# Mutating a nanobody against ribosomal protein bL17

The target is large ribosomal subunit protein bL17 from Sulfurihydrogenibium sp.

Target sequence: MRHRVKTKSFHRKKEQREALFINLAKSLILNGKVETTLPKAKALRSFVEKLVTLAKEDTIHSKRLVAQRLKDQKVAKKLYTEIAPLFKERNGGYTRIYKLENRRIGDGGEKALIEFVEYPS

Starting nanobody: QLQLQESGPGLVKPSETLSLTCTVSGGSVSDDNYAWGWIRQPPGKGLEWIGHIIVGYGPLYNPSLENRVTISVDTSKNQFSLKLSSVTAADTAVYYCARIRRHRMSPGGPAYRGQGTLVTVSS

Backbone model:
């Protein structure tokens, strides 16, 4: 009984972290920008820029894969119909990360803004 | 009407610091819908992006220059500035200040630029 509870707690915590990360990535796609910690912004950059590269292929397979990775067909559709076409002439560098000019949480952790360099108006 | 005006010395000696100021009128440097930046064009060459700043965030610089460049904002004077240290003859160029709309920041993309000012690095 004790081990069963611990095992379920570990699985739920991992699933919750993955879901929160995906929701953060969806917020970036839906709003064009999101504020978070610097480590998360760097992770989002890697994740989202791979999705933009995939979405630029504009095939049935690439569209399905984008939707699968985002776990959301509506957000995926925004990415491959509205955002990825803005980067047709660019290979990489689709986002920028700005550190917030001031203030960190008390341990010195940095807050950051990640945003698309091009975004639909 | 928005106006951007570069000011500063037109002649700088090698190894010294190039210092320019952009005065903004008809707009506000505090408007965070925009980034405020510097571009240069060496004689007979293309435009080179130096860097930009958005009020409330730290600046971003061209990696090839980042060790020598500082961009800052003075909101009380509605100005932003460029300092480029340890200059050489290779830094001779026309320098422009610019307003860039966020999410329209692709290289070669539209920016509102000042008239530009020639800075010559010479002994």
């Amino acid at each position: 009984m004790r081990h069963r509870v611990k095992t379920k707690s570990f699985h739920r915590k991992k699933e919750q972290r993955e879901a929160l990360f995906i929701n953060l990535a969806k917020s970036l796609i839906l709003n064009g920008k999101v504020e978070t910690t610097l480590p998360k912004a760097k992770a989002l950059r890697s994740f989202v820029e791979k999705l933009v590269t995939l979405a630029k292929e504009d095939t049935i397979h690439s569209k399905r894969l984008v939707a699968q990775r985002l776990k959301d067909q509506k957000v995926a559709k925004k990415l491959y119909t509205e955002i990825a076409p803005l980067f047709k002439e660019r290979n990489g560098g689709y986002t920028r990360i700005y550190k917030l000019e001031n203030r960190r949480i008390g341990d010195g952790g940095e807050k950051a803004l990640i945003e698309f360099v091009e975004y639909p108006s | 009407q928005l106006q951007l005006q570069e000011s500063g010395p037109g002649l700088v000696k090698p190894s010294e610091t190039l210092s320019l100021t952009c005065t903004v009128s008809g707009g506000s440097v505090s408007d965070d819908n925009y980034a405020w930046g510097w571009i240069r064009q060496p004689p007979g060459k293309g435009l080179e992006w130096i860097g930009h700043i958005i009020v409330g965030y730290g600046p971003l610089y061209n990696p090839s220059l980042e060790n020598r460049v500082t961009i800052s904002v003075d909101t009380s004077k509605n100005q932003f500035s460029l300092k480029l240290s340890s200059v050489t003859a290779a830094d001779t160029a026309v320098y422009y200040c610019a307003r860039i709309r966020r999410h329209r920041m692709s290289p070669g993309g539209p920016a509102y630029r000042g008239q530009g000012t020639l800075v010559t690095v010479s002994s």

All structures and binding outcomes here are computed predictions, not experimental measurements.

## I54F/M105E

The predicted effect of I54F/M105E is a large decrease in binding. In the starting nanobody (numbered sequentially, like the target), Ile54 in CDR2 rests against target Tyr98. Met105 in CDR3 lies against target Arg96, and its backbone hydrogen-bonds to Arg96 and Val117. The variant cannot be placed reliably on the target, so contacts cannot explain the loss. The starting design remains the current lead.

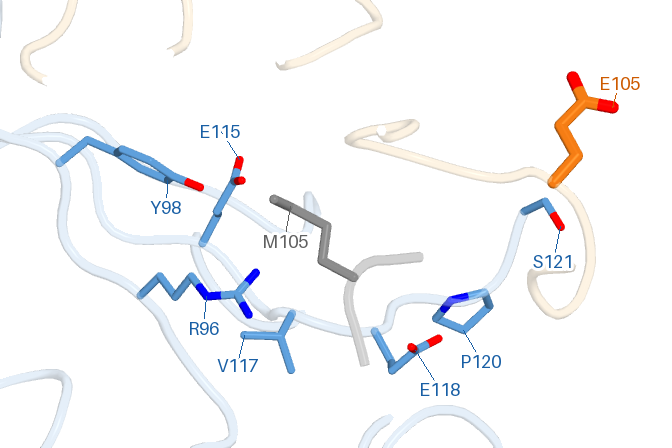
M105E overlaid on the earlier pose near target Arg96 and Val117, with the old side chain gray, the new one orange and target residues blue. Dashes in these pictures mark polar contacts in a single prediction; the description keeps to bonds found in a majority of the models.

## G56A/G58R/S106I

Binding after G56A/G58R/S106I is predicted to improve. In CDR2, positions 56 and 58 keep their backbone hydrogen bonds to target Glu101 and Lys99. Arg58 adds packing against both and a salt bridge to target Glu110, despite the nearby positive charge of Lys99. In CDR3, Ile106 still touches target Glu118 but loses serine's hydrogen bonds to it and to Arg90. The arginine's contacts may outweigh that loss, though no mutation is tested alone. This variant becomes the current lead.

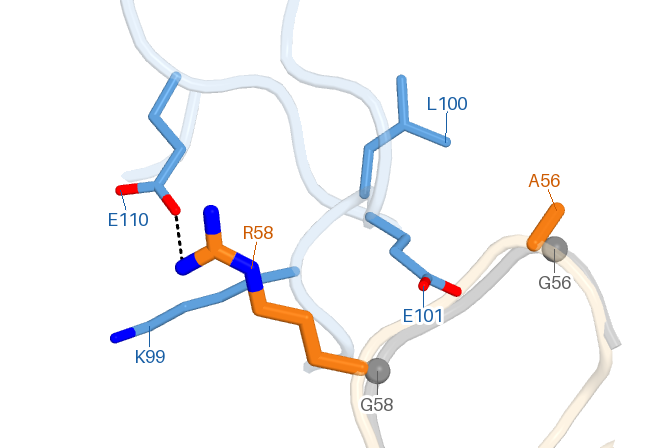
G58R and G56A beside target Lys99, Leu100, Glu101 and Glu110.

## L60Q/I106G

L60Q/I106G probably impairs binding, according to the prediction. Leu60 in CDR2 sits against target Arg96 and Tyr98. Glutamine keeps the Tyr98 contact and hydrogen-bonds to the backbone of target Ile97, but gives up Arg96. Gly106 trades packing against target Glu118 for a backbone hydrogen bond. The new bonds apparently do not repay the lost packing, and the current lead stays.

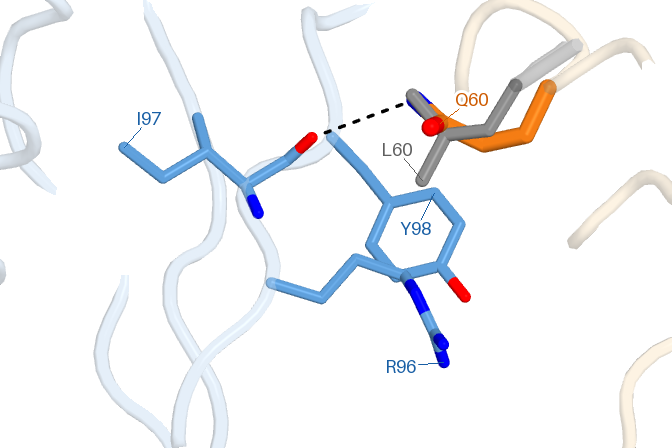
L60Q beside target Arg96, Ile97 and Tyr98.

## H103Y/M105E

For H103Y/M105E, the computed change in binding is a decrease. In CDR3, Tyr103 preserves histidine's packing against target Gly32, Glu115 and Tyr119, but loses the hydrogen bonds to the backbones of Phe116 and Tyr119. Glu105 forms a salt bridge with target Arg90, while its backbone bond shifts from Val117 to Glu118, another acidic residue. Lost backbone pairing and charge repulsion could both contribute. Neither mutation is kept.

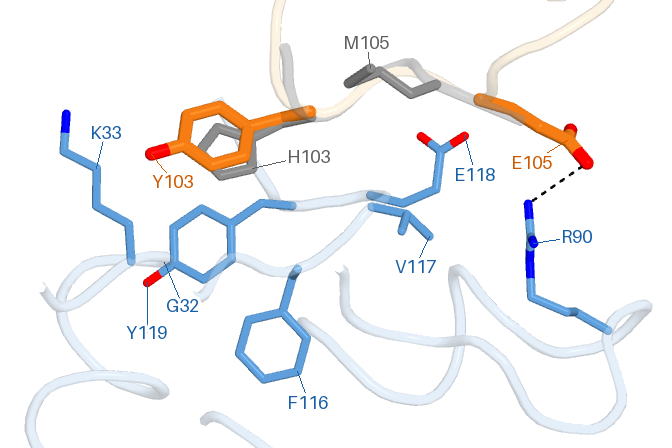
H103Y and M105E among target Gly32, Arg90, Glu118 and Tyr119.

## Y57N/R104Y/P107D

Modelled binding after Y57N/R104Y/P107D is greatly reduced. In the current lead, Tyr57 in CDR2 hydrogen-bonds to target Glu35 and touches Tyr98, Lys99, Leu100 and Leu113. In CDR3, Arg104 bonds to target Val117 and Ser121, while Pro107 only grazes target Arg90. Asparagine is probably too small to replace the tyrosine ring, but the variant yields no dependable pose to check this against. It is set aside.

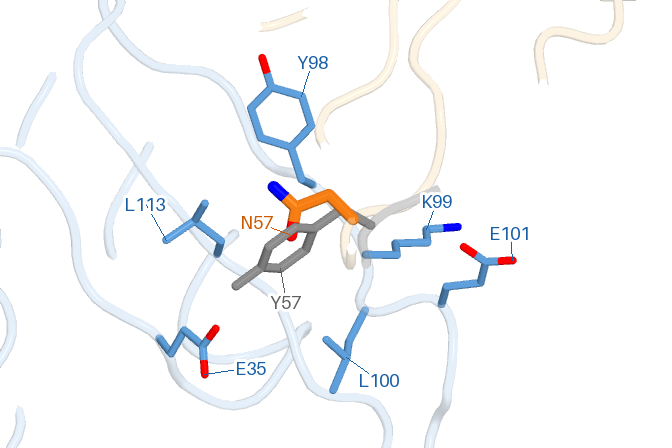
Y57N overlaid on the earlier pose near target Glu35, Tyr98, Leu100 and Leu113.

## I54W/L60Y

I54W/L60Y is expected to impair binding severely. The binder's Ile54 and Leu60 both meet target Tyr98, and Leu60 also reaches Arg96. Two bulky rings might crowd this patch, although the variant's placement is too uncertain to tell. The current lead is unchanged.

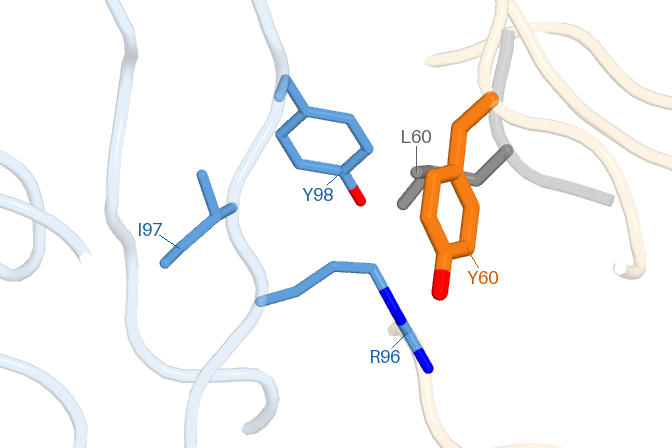
L60Y near target Arg96, Ile97 and Tyr98.

## H103F/I106S

The predicted effect of H103F/I106S is an increase in binding. Phe103 loses histidine's hydrogen bond to target Phe116, but retains the packing and the backbone bond with Tyr119, and adds contact with target Lys33. A nonpolar ring may suit the hydrocarbon portions of these side chains. Restoring Ser106 recovers hydrogen bonds to target Arg90 and Glu118, so either mutation could account for the gain. The current lead now carries G56A/G58R/H103F.

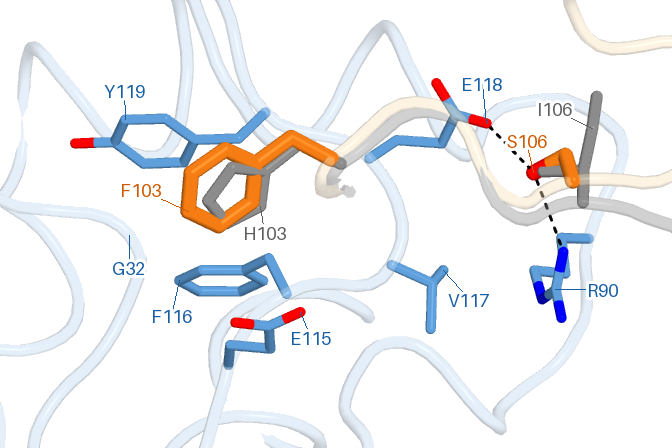
H103F and I106S with target Gly32, Arg90, Glu115, Glu118 and Tyr119.

## L60Y/F103R

Binding after L60Y/F103R is predicted to fall sharply. Tyr60 touches target Arg96 and Tyr98, as leucine does. Arg103 gains a hydrogen bond to the backbone of target Asn31 but loses packing against Gly32 and Lys33, and the binder's Arg104 loses a bond to the backbone of target Tyr119. A flexible, charged chain may substitute poorly for the ring, though Tyr60 could share the blame. Both mutations are dropped.

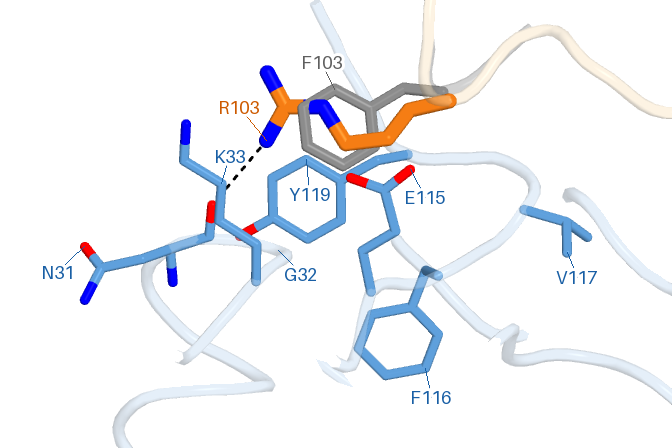
F103R near target Asn31, Gly32, Lys33, Glu115 and Tyr119.

## A56G/S106R

A56G/S106R probably improves binding, going by the prediction. Arg106 replaces serine's hydrogen bonds with a salt bridge to target Glu118 and still packs against it. Gly56 keeps the backbone bond to target Glu101, although the binder's Arg58 stops touching that residue. The new charge pair is a plausible source of the gain, but the return to glycine may also matter. The current lead becomes G58R/H103F/S106R.

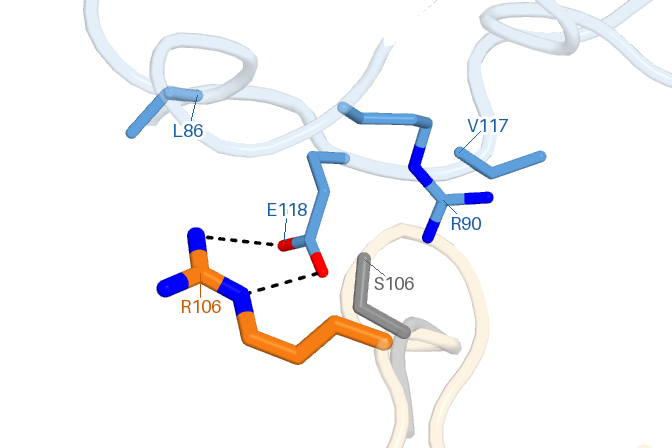
S106R beside target Arg90, Val117 and Glu118.

## F103H/R104S

For F103H/R104S, the modelled change is a decrease in binding. His103 regains its bond to target Phe116 but lacks the Lys33 contact and the backbone bond with Tyr119. Ser104 holds the backbone bond to target Val117 but loses the bond to Ser121, perhaps because it is shorter than arginine. The current lead stands.

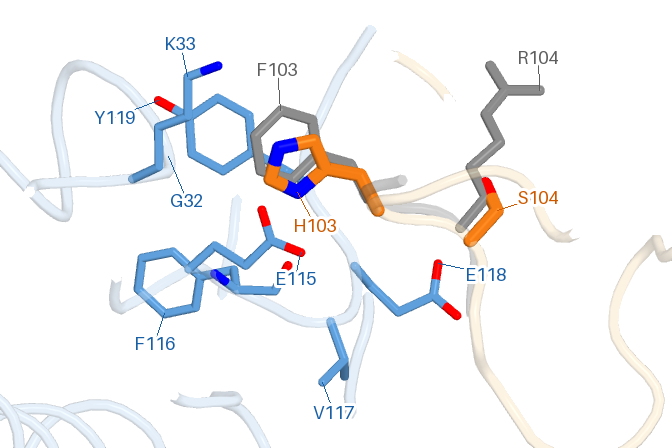
F103H and R104S near target Lys33, Phe116, Val117 and Tyr119.

## R102D/R106N

Computed binding after R102D/R106N is much weaker. Arg102 in CDR3 forms a salt bridge with target Glu115, despite lying near the positive Lys33, and Arg106 pairs with target Glu118. Neither replacement keeps a steady contact. The binder's Tyr57 and Phe103 also lose some packing, while its Asp32 and Asn33 gain hydrogen bonds to target Lys33. These gains seem insufficient to replace two salt bridges, and the variant is not kept.

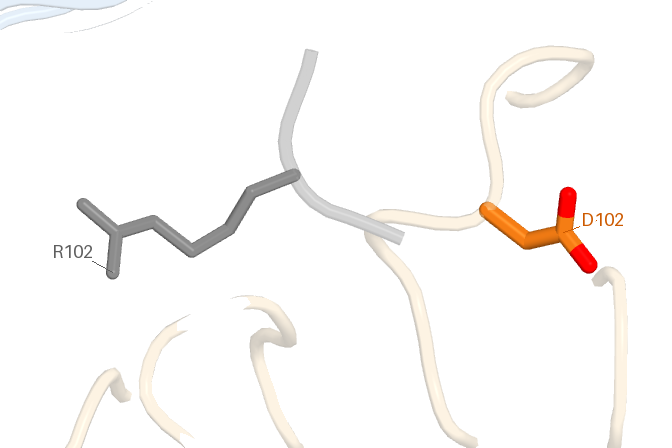
R102D, with the old binder overlaid on the new pose and no target residue close enough to draw.

## F103Y/R104S

F103Y/R104S is expected to impair binding. Tyr103 still touches target Glu115 and Tyr119, but loses Gly32, Lys33 and the backbone bond to Tyr119. Ser104 makes no lasting contact, and packing is also lost between binder Tyr57 and target Glu35, and between binder Arg106 and target Glu118. Both Tyr103 variants lack the Tyr119 backbone bond, suggesting that the hydroxyl fits poorly, though each has a second mutation. The current lead is retained.

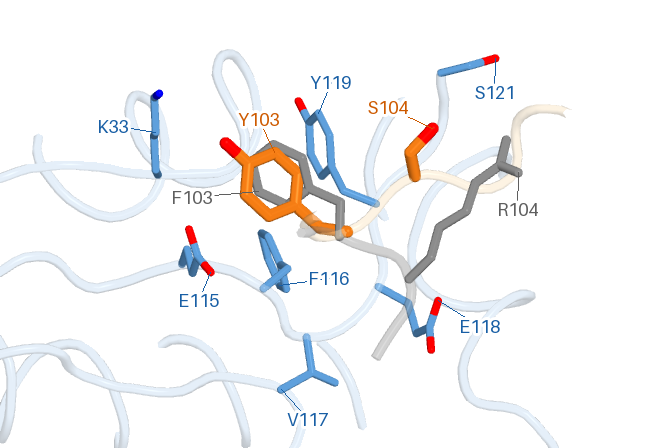
F103Y and R104S beside target Glu115, Val117, Tyr119 and Ser121.

## R58G/L60E

The predicted effect of R58G/L60E is a large drop in binding. Gly58 keeps the backbone bond to target Lys99, but neither it nor the binder's Tyr57 now packs against that residue. Glu60 retains leucine's contacts and adds a salt bridge to target Arg96. Lost packing, or the cost of pulling a carboxylate out of water, may outweigh the new charge pair. Neither mutation is carried forward.

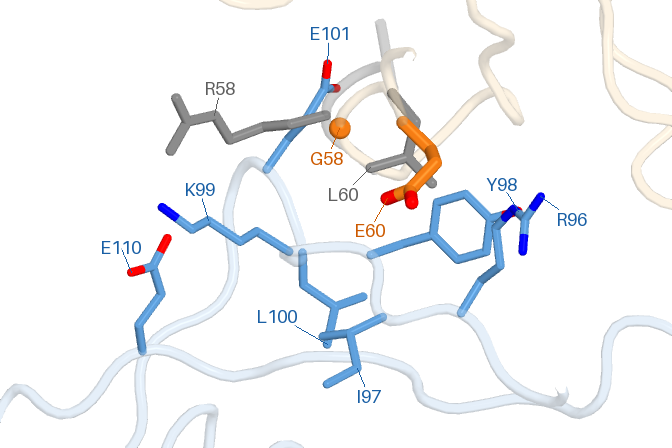
R58G and L60E along target Arg96, Tyr98 and Lys99.

## L60F/M105V

Binding after L60F/M105V is predicted to be far weaker. Phe60 keeps leucine's partners, target Arg96 and Tyr98. Val105 keeps the backbone bond to target Val117 and adds one to Arg96. Elsewhere, binder Arg58 gains a bond to the backbone of target Leu100, while binder Arg106 comes near the like-charged target Arg90. Beyond that possible repulsion, the contacts do little to explain so large a loss. The current lead stays.

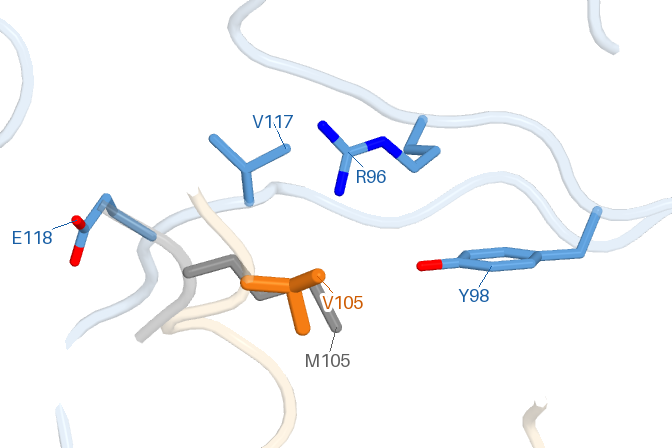
M105V near target Arg96, Tyr98, Val117 and Glu118.

## I54M/Y57H/M105S

I54M/Y57H/M105S probably impairs binding severely, as modelled. It alters the binder's Ile54 and Tyr57, which both lean on target Tyr98, along with Met105, whose backbone pairs with target Val117. Histidine may cover the patch around target Leu100 and Leu113 less well than tyrosine, but no reliable pose emerges to show the cause. The variant is discarded.

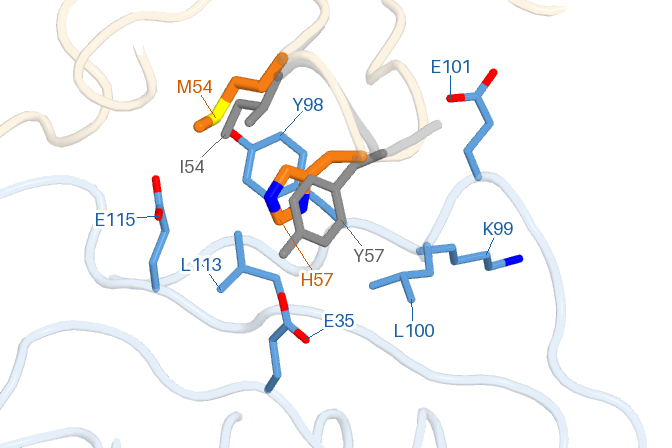
Y57H and I54M overlaid on the earlier pose near target Glu35, Tyr98, Leu100 and Leu113.

## The final design: G58R/H103F/S106R

The best design overall carries G58R/H103F/S106R. It is predicted to bind far better than the start, with a confidently modelled interface.

Final sequence: QLQLQESGPGLVKPSETLSLTCTVSGGSVSDDNYAWGWIRQPPGKGLEWIGHIIVGYRPLYNPSLENRVTISVDTSKNQFSLKLSSVTAADTAVYYCARIRRFRMRPGGPAYRGQGTLVTVSS

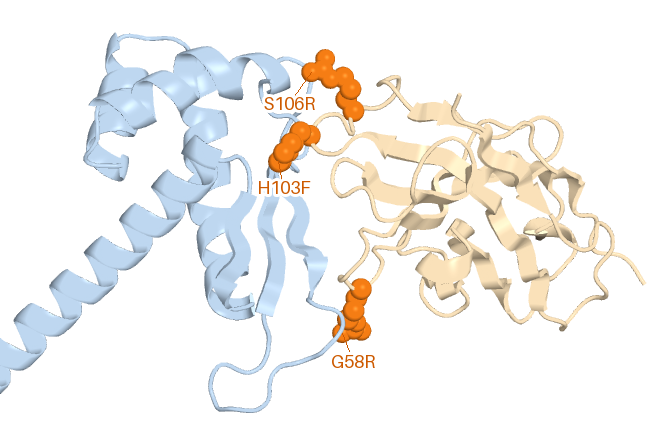
The final complex, with the target pale blue, the binder pale orange and side chains that differ from the start as orange spheres.

## What this target wants from a binder

Every variant combines mutations, so preferences at single positions are inferences.

In CDR2, the predictions favor His52 and the aliphatic Ile54 and Leu60 around target Tyr98, with Tyr57 covering target Leu100 and Leu113 and bonding to Glu35. Gly56 and Arg58 pair with the target backbone at Glu101 and Lys99, and the long arginine adds packing.

In CDR3, they favor arginines at 102 and 106 opposite target Glu115 and Glu118, and a nonpolar phenylalanine ring at 103. Arg104 and Met105 hold the backbone of target Val117.

The predictions argue against aromatic rings at binder positions 54 and 60, polar residues at 60, smaller side chains at 57, tyrosine or arginine at 103, and replacing Met105 or the arginines at 102, 104 and 106. A new salt bridge is no guarantee: glutamates at 60 and 105 can each form one, yet their variants are predicted to bind less well.